# Swapping side chains on a minibinder for a fungal TNFR-Cys domain

The target is a TNFR-Cys domain-containing protein from the Agaricomycetidae, possibly one domain of a longer chain. Its binding site consists mostly of strands and loops, and the binder is a helical miniprotein of 90 residues.

Target sequence: MCYREVHCTKHSCGHETPQSERRVDCGSARCRYSEAHDSSCKTCPSSCKQWLRPPQMIATATSKTPCTHCRR

Starting binder: SDEDIMREFDEAEEEARRSKRGVVRAVRAFIRWARRQPAVHPNDIRNLRRLLREVRRSSYGQAARVLRKYARRLSRPLAVFIREVADFLS

Modelled complex:
Amino acid sequence: MCYREVHCTKHSCGHETPQSERRVDCGSARCRYSEAHDSSCKTCPSSCKQWLRPPQMIATATSKTPCTHCRR
Amino acid sequence: SDEDIMREFDEAEEEARRSKRGVVRAVRAFIRWARRQPAVHPNDIRNLRRLLREVRRSSYGQAARVLRKYARRLSRPLAVFIREVADFLS
Repeated sequence: MCYREVHCTKHSCGHETPQSERRVDCGSARCRYSEAHDSSCKTCPSSCKQWLRPPQMIATATSKTPCTHCRR
Repeated sequence: SDEDIMREFDEAEEEARRSKRGVVRAVRAFIRWARRQPAVHPNDIRNLRRLLREVRRSSYGQAARVLRKYARRLSRPLAVFIREVADFLS
């Protein structure tokens, strides 16, 4: 199903912080959030998935400093 | 596993169409997911646990209100997901 991809920074303390996000289209006609889903669908919500999946959190950057919670 | 958590979400959505039990399952599965994420702050875990307790004692008709109440207390990536569950119930 569709989900949000959250791009995180991994800090020297080992914690990650979210920086940005984008929606990832699953390409399924059975998902109401996909461009493949028929916008004129008359059988929603019973025939299609209505929830996005939990966000996928991916470390795409690193920082040599601790996160704001670990800074002194 | 991540696969088990995702299966639980799919089953919870189907069940939530007709009962609060599906909503409870979704919040429980979301907490399991959240605890595996380095980017999720302990404060968010605490608030999700409070959400779970309150949803368990609320009616199906009140569940969306409870979800939106706690979404305001969560970081944005988590809040967005919780609001989508609430919107589904509304």

The site includes a target loop running from Lys49 to Pro55 and strands bearing Arg4, Glu16, Glu21 and Met57. All structures and binding effects described here come from computation, not from laboratory measurement. Each design is made from, and compared with, the template, meaning the best binder so far. Swaps are always in the binder.

## Glu13Lys, Pro38Glu and Ala39Pro

What happens when these swaps enter the starting binder? Glu13 lies against target Lys49, Gln50 and Trp51 and hydrogen-bonds to the Gln50 backbone. Pro38 grazes target Glu16, while Ala39 touches Glu16 and Met57.

The modelled interaction gets weaker, and the binder has no reliable placement. Like charges near target Lys49 and Glu16 could contribute, but no swap can be singled out.

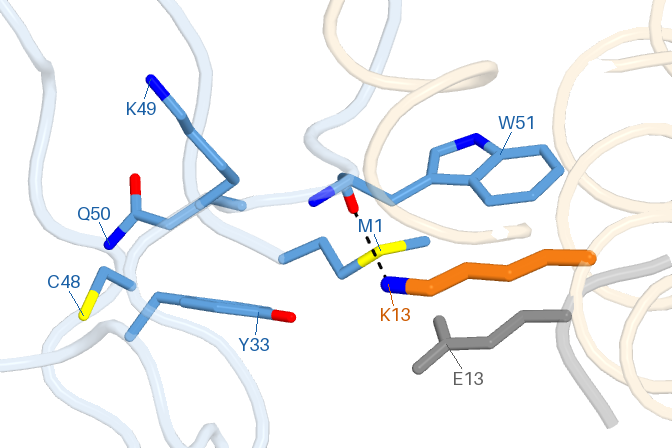
Glu13Lys near target Lys49, Gln50 and Trp51, with the old side chain gray, the new one orange and target residues blue. Only one of the repeated predictions is pictured each time, with dashes for its possible hydrogen bonds; the description keeps to bonds found in a majority of the models.

## Ala12Leu, Glu13Arg and Ala39Gly

How does arginine fare at position 13, with two companion swaps? Besides Glu13 and Ala39, this design replaces Ala12, which only brushes target Trp51.

Predicted affinity is lower, again without a trustworthy pose. Both designs put a positive charge at 13, which may be unwelcome beside target Lys49, though neither tests it alone.

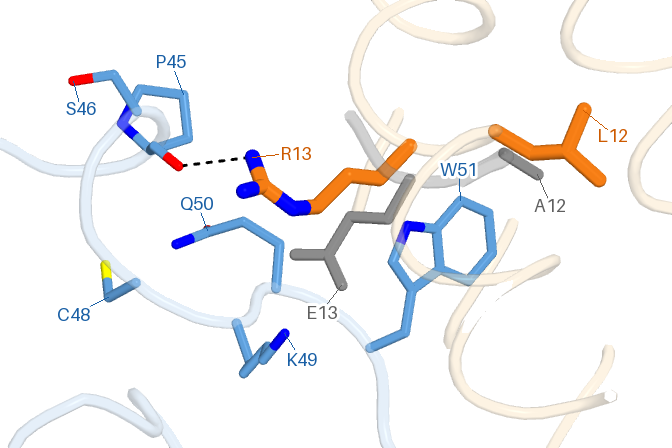
Glu13Arg and Ala12Leu near target Lys49, Gln50 and Trp51.

## Arg17Lys

Can lysine stand in for Arg17, which hydrogen-bonds to the backbone of target Pro45 and Cys48?

Predicted affinity is about the same, and the template stays. Lysine keeps the bond to Pro45 and rests against that residue, so the bond to Cys48 seems dispensable.

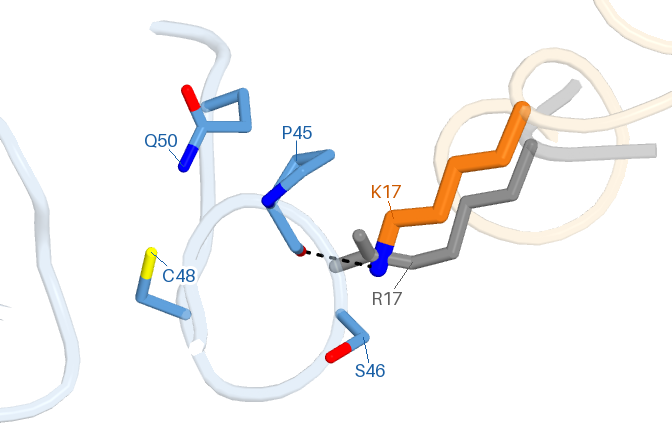
Arg17Lys beside target Pro45 and Cys48.

## Arg17Ala, Ala39Gly and Arg76Lys

What follows from trimming three side chains? Arg17 bonds to the target backbone, Ala39 touches target Glu16 and Met57, and Arg76 forms a salt bridge with target Glu21.

The modelled interaction holds roughly level, so the template is unchanged. Ala17 has no lasting contact, Lys76 only skims target Arg4 and Glu21, and several contacts with Met57 disappear. A new backbone hydrogen bond between Gly39 and target Glu16 may offset these losses.

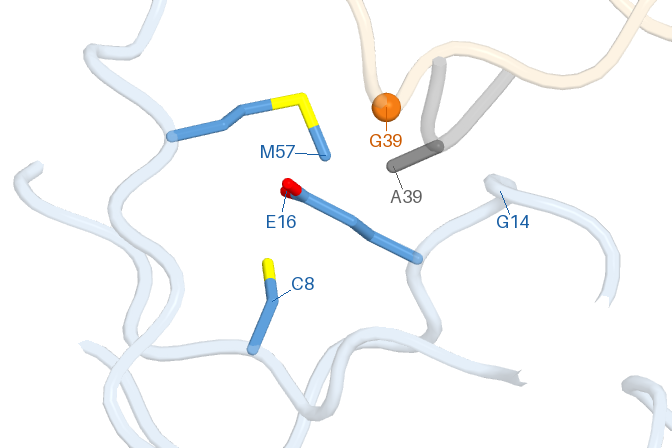
Ala39Gly near target Glu16 and Met57.

## Glu13Trp

What does a large aromatic do in place of Glu13, with its backbone bond and its contacts along target residues 49 to 51?

The modelled interaction gets stronger, and this design becomes the template. Trp13 leans on target Trp51, which parts from binder Ala16, Ala26 and Val85, while binder Phe81 gains target Leu52 and Pro55. A broad ring probably suits Trp51 better than a charged side chain does.

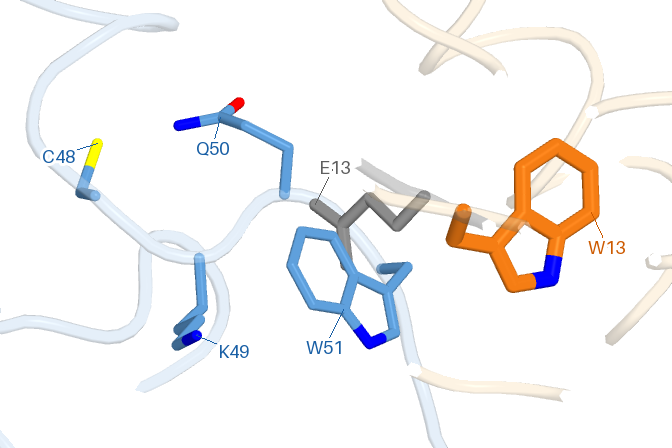
Glu13Trp beside target Gln50 and Trp51.

## Glu84Asn

Does the charge on Glu84 matter? In the current template this residue sits against target Leu52.

Predicted affinity hardly moves, and the swap is not kept. Asn84 also touches Leu52, a contact that appears not to need an acid. Elsewhere, binder Arg76 comes close to the similarly charged target Arg4.

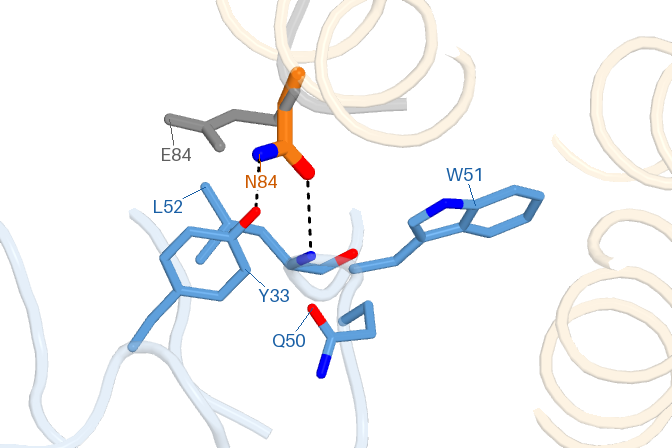
Glu84Asn next to target Leu52.

## Phe81Tyr

What comes of adding a hydroxyl to Phe81, whose ring lies along target Leu52, Arg53, Pro54 and Pro55?

Predicted affinity is higher, and Tyr81 joins the template. It retains those contacts and adds a hydrogen bond to the Leu52 backbone, while binder Ala39 picks up target Cys8. The hydroxyl likely helps by satisfying a polar backbone group without giving up any ring packing.

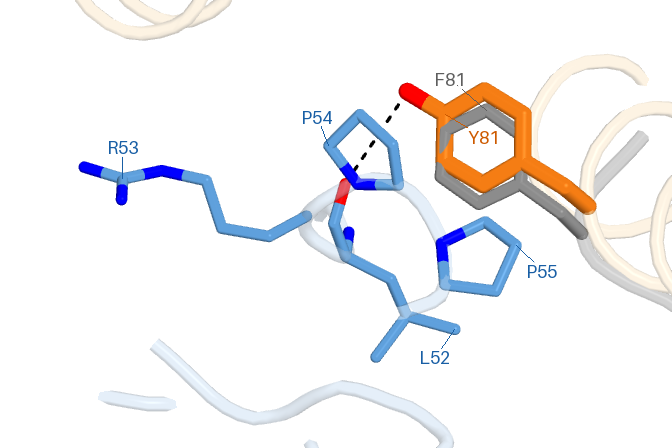
Phe81Tyr along target Leu52, Arg53, Pro54 and Pro55.

## Asp10Glu

How much difference does one extra methylene make to Asp10, the salt-bridge partner of target Arg53?

The modelled interaction gets stronger, so the swap is carried forward. Glu10 pairs with target Lys49 instead and lies against Trp51. Binder Phe9 also gains Trp51, and Trp13 reaches target Tyr33 and Leu52. The longer acid seems to let the first helix fit more closely around this loop.

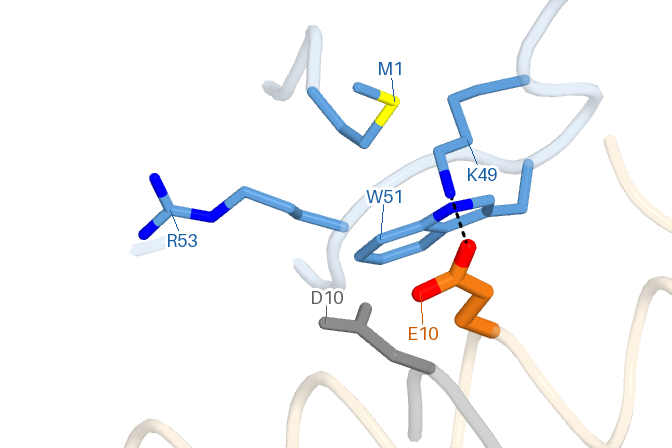
Asp10Glu among target Lys49, Trp51 and Arg53.

## Glu10Leu, Phe30Leu and Leu78Ile

How do aliphatic replacements behave at these positions? Glu10 engages target Lys49 and Trp51, Phe30 rests on target Pro54, and Leu78 scarcely reaches target Met57.

Predicted affinity is lower. Leu10 touches target Met1 and Trp51 but cannot form the salt bridge, and neither Leu30 nor Ile78 holds a contact. The recent gains at binder Phe9 and Trp13 vanish too. Losing either the charge or the ring could be responsible.

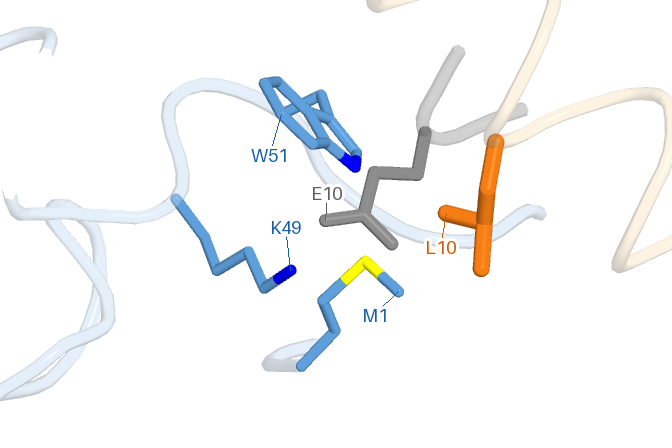
Glu10Leu near target Met1, Lys49 and Trp51.

## Pro38Met, Ala39Lys and Val80Gln

What if longer side chains replace three compact ones? Pro38 touches target Glu16, Ala39 meets target Cys8 and Glu16, and Val80 lies against target Arg4.

The modelled interaction gets much weaker, and the binder shifts position. Met38 moves to target Pro55 and Met57, Lys39 touches Glu16 without a salt bridge, and Gln80 stays on Arg4. Binder Glu84 pairs with Arg4, but Phe9 and Glu10 leave target Trp51. Bulk in the binder loop may pry the interface out of register.

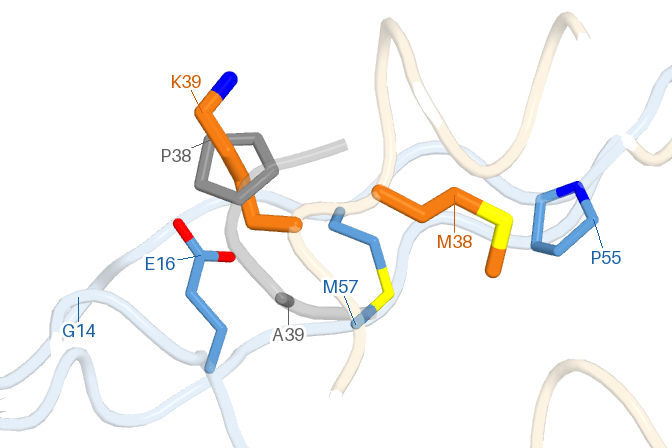
Ala39Lys and Pro38Met near target Glu16, Pro55 and Met57, with the old binder laid onto the new pose.

## Glu10Gln, Phe30Tyr and Val80Pro

How does the binder respond to an amide, a hydroxyl and a proline? They alter Glu10, paired with target Lys49, Phe30, on target Pro54, and Val80, on target Arg4.

Predicted affinity drops. Gln10 keeps target Trp51 but loses the salt bridge, while Tyr30 and Pro80 keep their partners. Binder Pro77 gains a backbone bond to Arg4, but Trp33 and Tyr81 lose their hydrogen bonds to the target loop. The missing charge and a proline within a helix are both plausible causes.

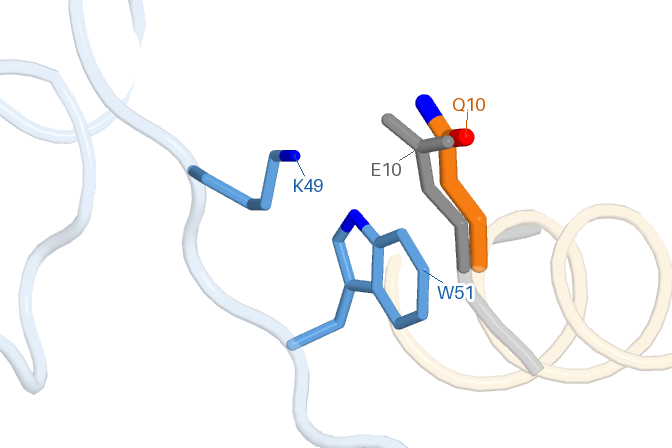
Glu10Gln near target Lys49 and Trp51.

## Glu10Met, Pro38His and Ala39Met

What do methionines and a histidine bring? They replace Glu10, at target Lys49 and Trp51, and the Pro38 and Ala39 pair, which covers target Glu16 and Cys8.

Predicted affinity is far lower. Met10 touches target Met1 and Trp51 without a salt bridge, His38 stays on Glu16, and Met39 trades Cys8 for Pro18 and Met57. Binder Phe9 and Trp13 lose contacts. This is another large fall with 38 and 39 enlarged, which suggests the loop should stay compact, although Glu10 changes too.

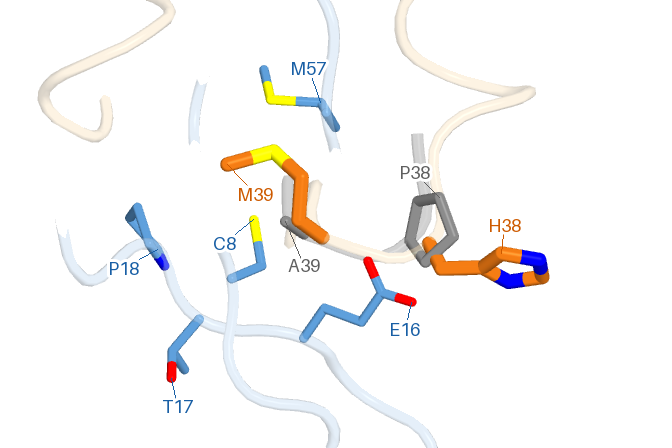
Ala39Met and Pro38His near target Glu16, Pro18 and Met57.

## Glu84Asn with Glu10 and Tyr81 present

How does this swap play out in the updated template, where Glu84 still touches target Leu52?

This time the modelled interaction gets weaker. Asn84 keeps Leu52, but binder Phe9 loses target Trp51, and Trp13 loses target Tyr33 and Leu52. The local contact does not explain these changes.

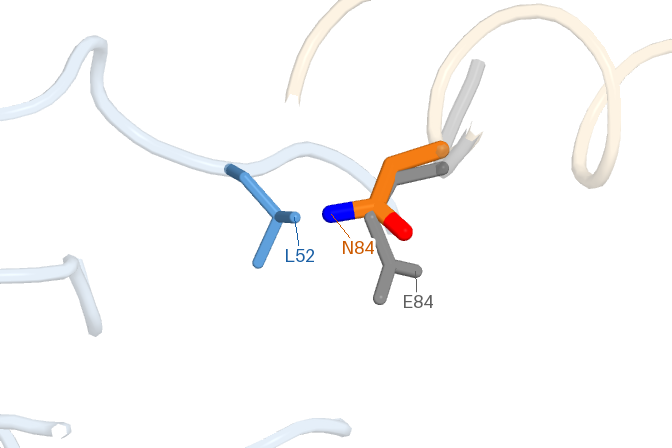
Glu84Asn beside target Leu52.

## Ala26Val, Val80Thr and Glu84Asn

And when Glu84Asn comes with two other swaps? Ala26 has no regular target contact, Val80 meets target Arg4, and Glu84 meets target Leu52.

Predicted affinity is higher, and all three enter the template. Their partners are unchanged, so the contacts offer no explanation. Valine might fill space within the binder, and threonine might suit the polar Arg4. Since Asn84 alone lowers the prediction, the gain probably involves one or both of them.

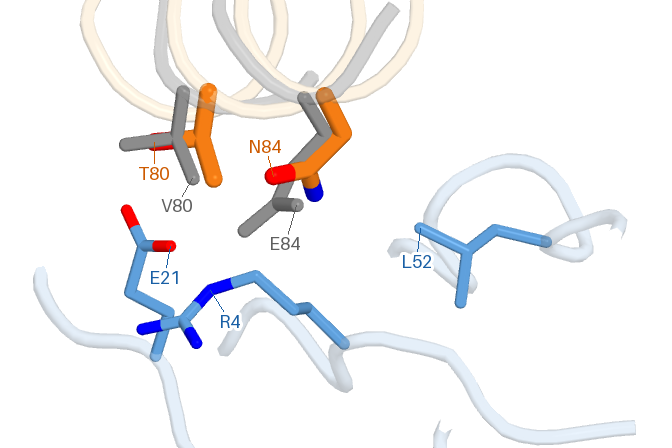
Val80Thr and Glu84Asn near target Arg4, Glu21 and Leu52.

## Glu10Phe

What happens when an aromatic ring replaces Glu10, which pairs with target Lys49 and touches Trp51?

The modelled interaction gets weaker. Phe10 still touches Trp51, but the salt bridge is gone. This lone swap agrees with the leucine, glutamine and methionine designs: contact with Trp51 apparently cannot make up for the charge.

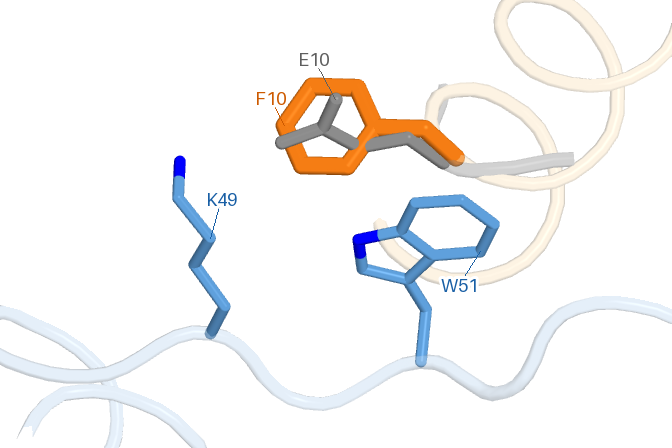
Glu10Phe near target Lys49 and Trp51.

## Tyr81Phe

What does returning to phenylalanine do now? Tyr81 bonds to the backbone of target Leu52 and lies along Leu52, Arg53 and Pro54.

Predicted affinity falls sharply. Phe81 keeps only Arg53 and Pro54. The Glu10 salt bridge also breaks, binder Phe9 leaves target Trp51, and Trp13 leaves target Tyr33. The hydroxyl may therefore steady the target loop for the first helix as well.

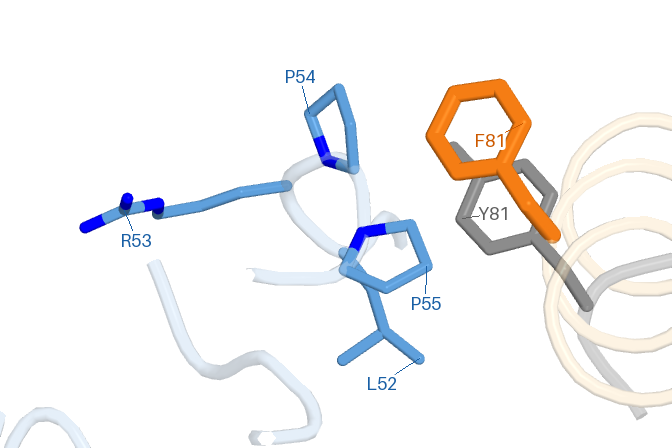
Tyr81Phe along target Leu52, Arg53 and Pro54.

## Asn84Gln

Does the length of the amide matter where Asn84 touches target Leu52?

The modelled interaction is essentially unchanged, and the template keeps asparagine. Gln84 makes the same contact, suggesting room for either.

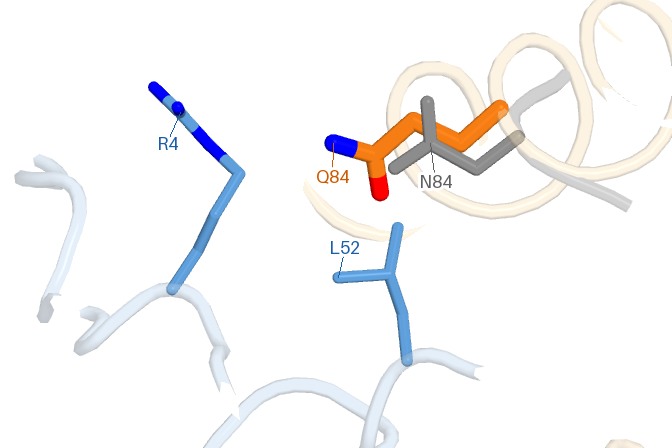
Asn84Gln near target Arg4 and Leu52.

## The resulting binder

The best design overall carries Asp10Glu, Glu13Trp, Ala26Val, Val80Thr, Phe81Tyr and Glu84Asn. Its predicted affinity is far higher than the starting binder's, and its interface is modelled with confidence.

Final binder: SDEDIMREFEEAWEEARRSKRGVVRVVRAFIRWARRQPAVHPNDIRNLRRLLREVRRSSYGQAARVLRKYARRLSRPLATYIRNVADFLS

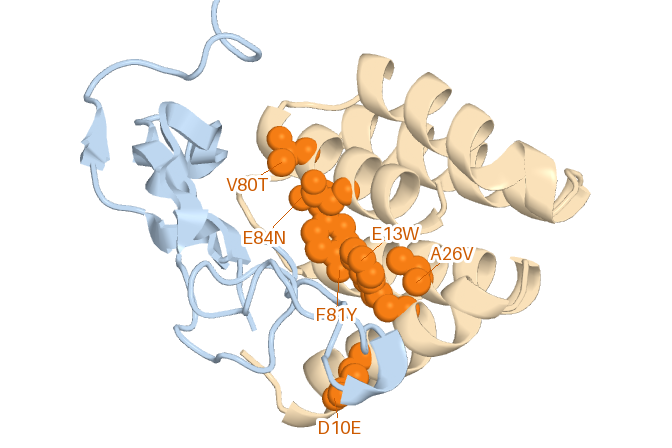
The final complex, with the target pale blue, the binder pale orange and side chains that differ from the start as orange spheres.

## What this target wants from a binder

The predictions favor a close grip on the target loop from Lys49 to Pro55. Three binder positions have the clearest support: glutamate at 10 to pair with Lys49, tryptophan at 13 to cover Trp51, Tyr33 and Leu52, and tyrosine at 81 to bond with the Leu52 backbone. Binder Met6, Phe9, Phe30 and Trp33 add nonpolar packing around target Pro54, though none is tested alone.

Toward the edges, the models favor compact residues at binder positions 38 and 39, facing target Glu16. Position 17 accepts arginine or lysine, and 84 accepts either amide. Val26 and Thr80 are supported only together with Asn84.

The predictions argue against an uncharged residue at 10 and against removing the hydroxyl at 81. On the less certain evidence of combined swaps, they also disfavor a positive charge at 13 and bulky side chains at 38 and 39.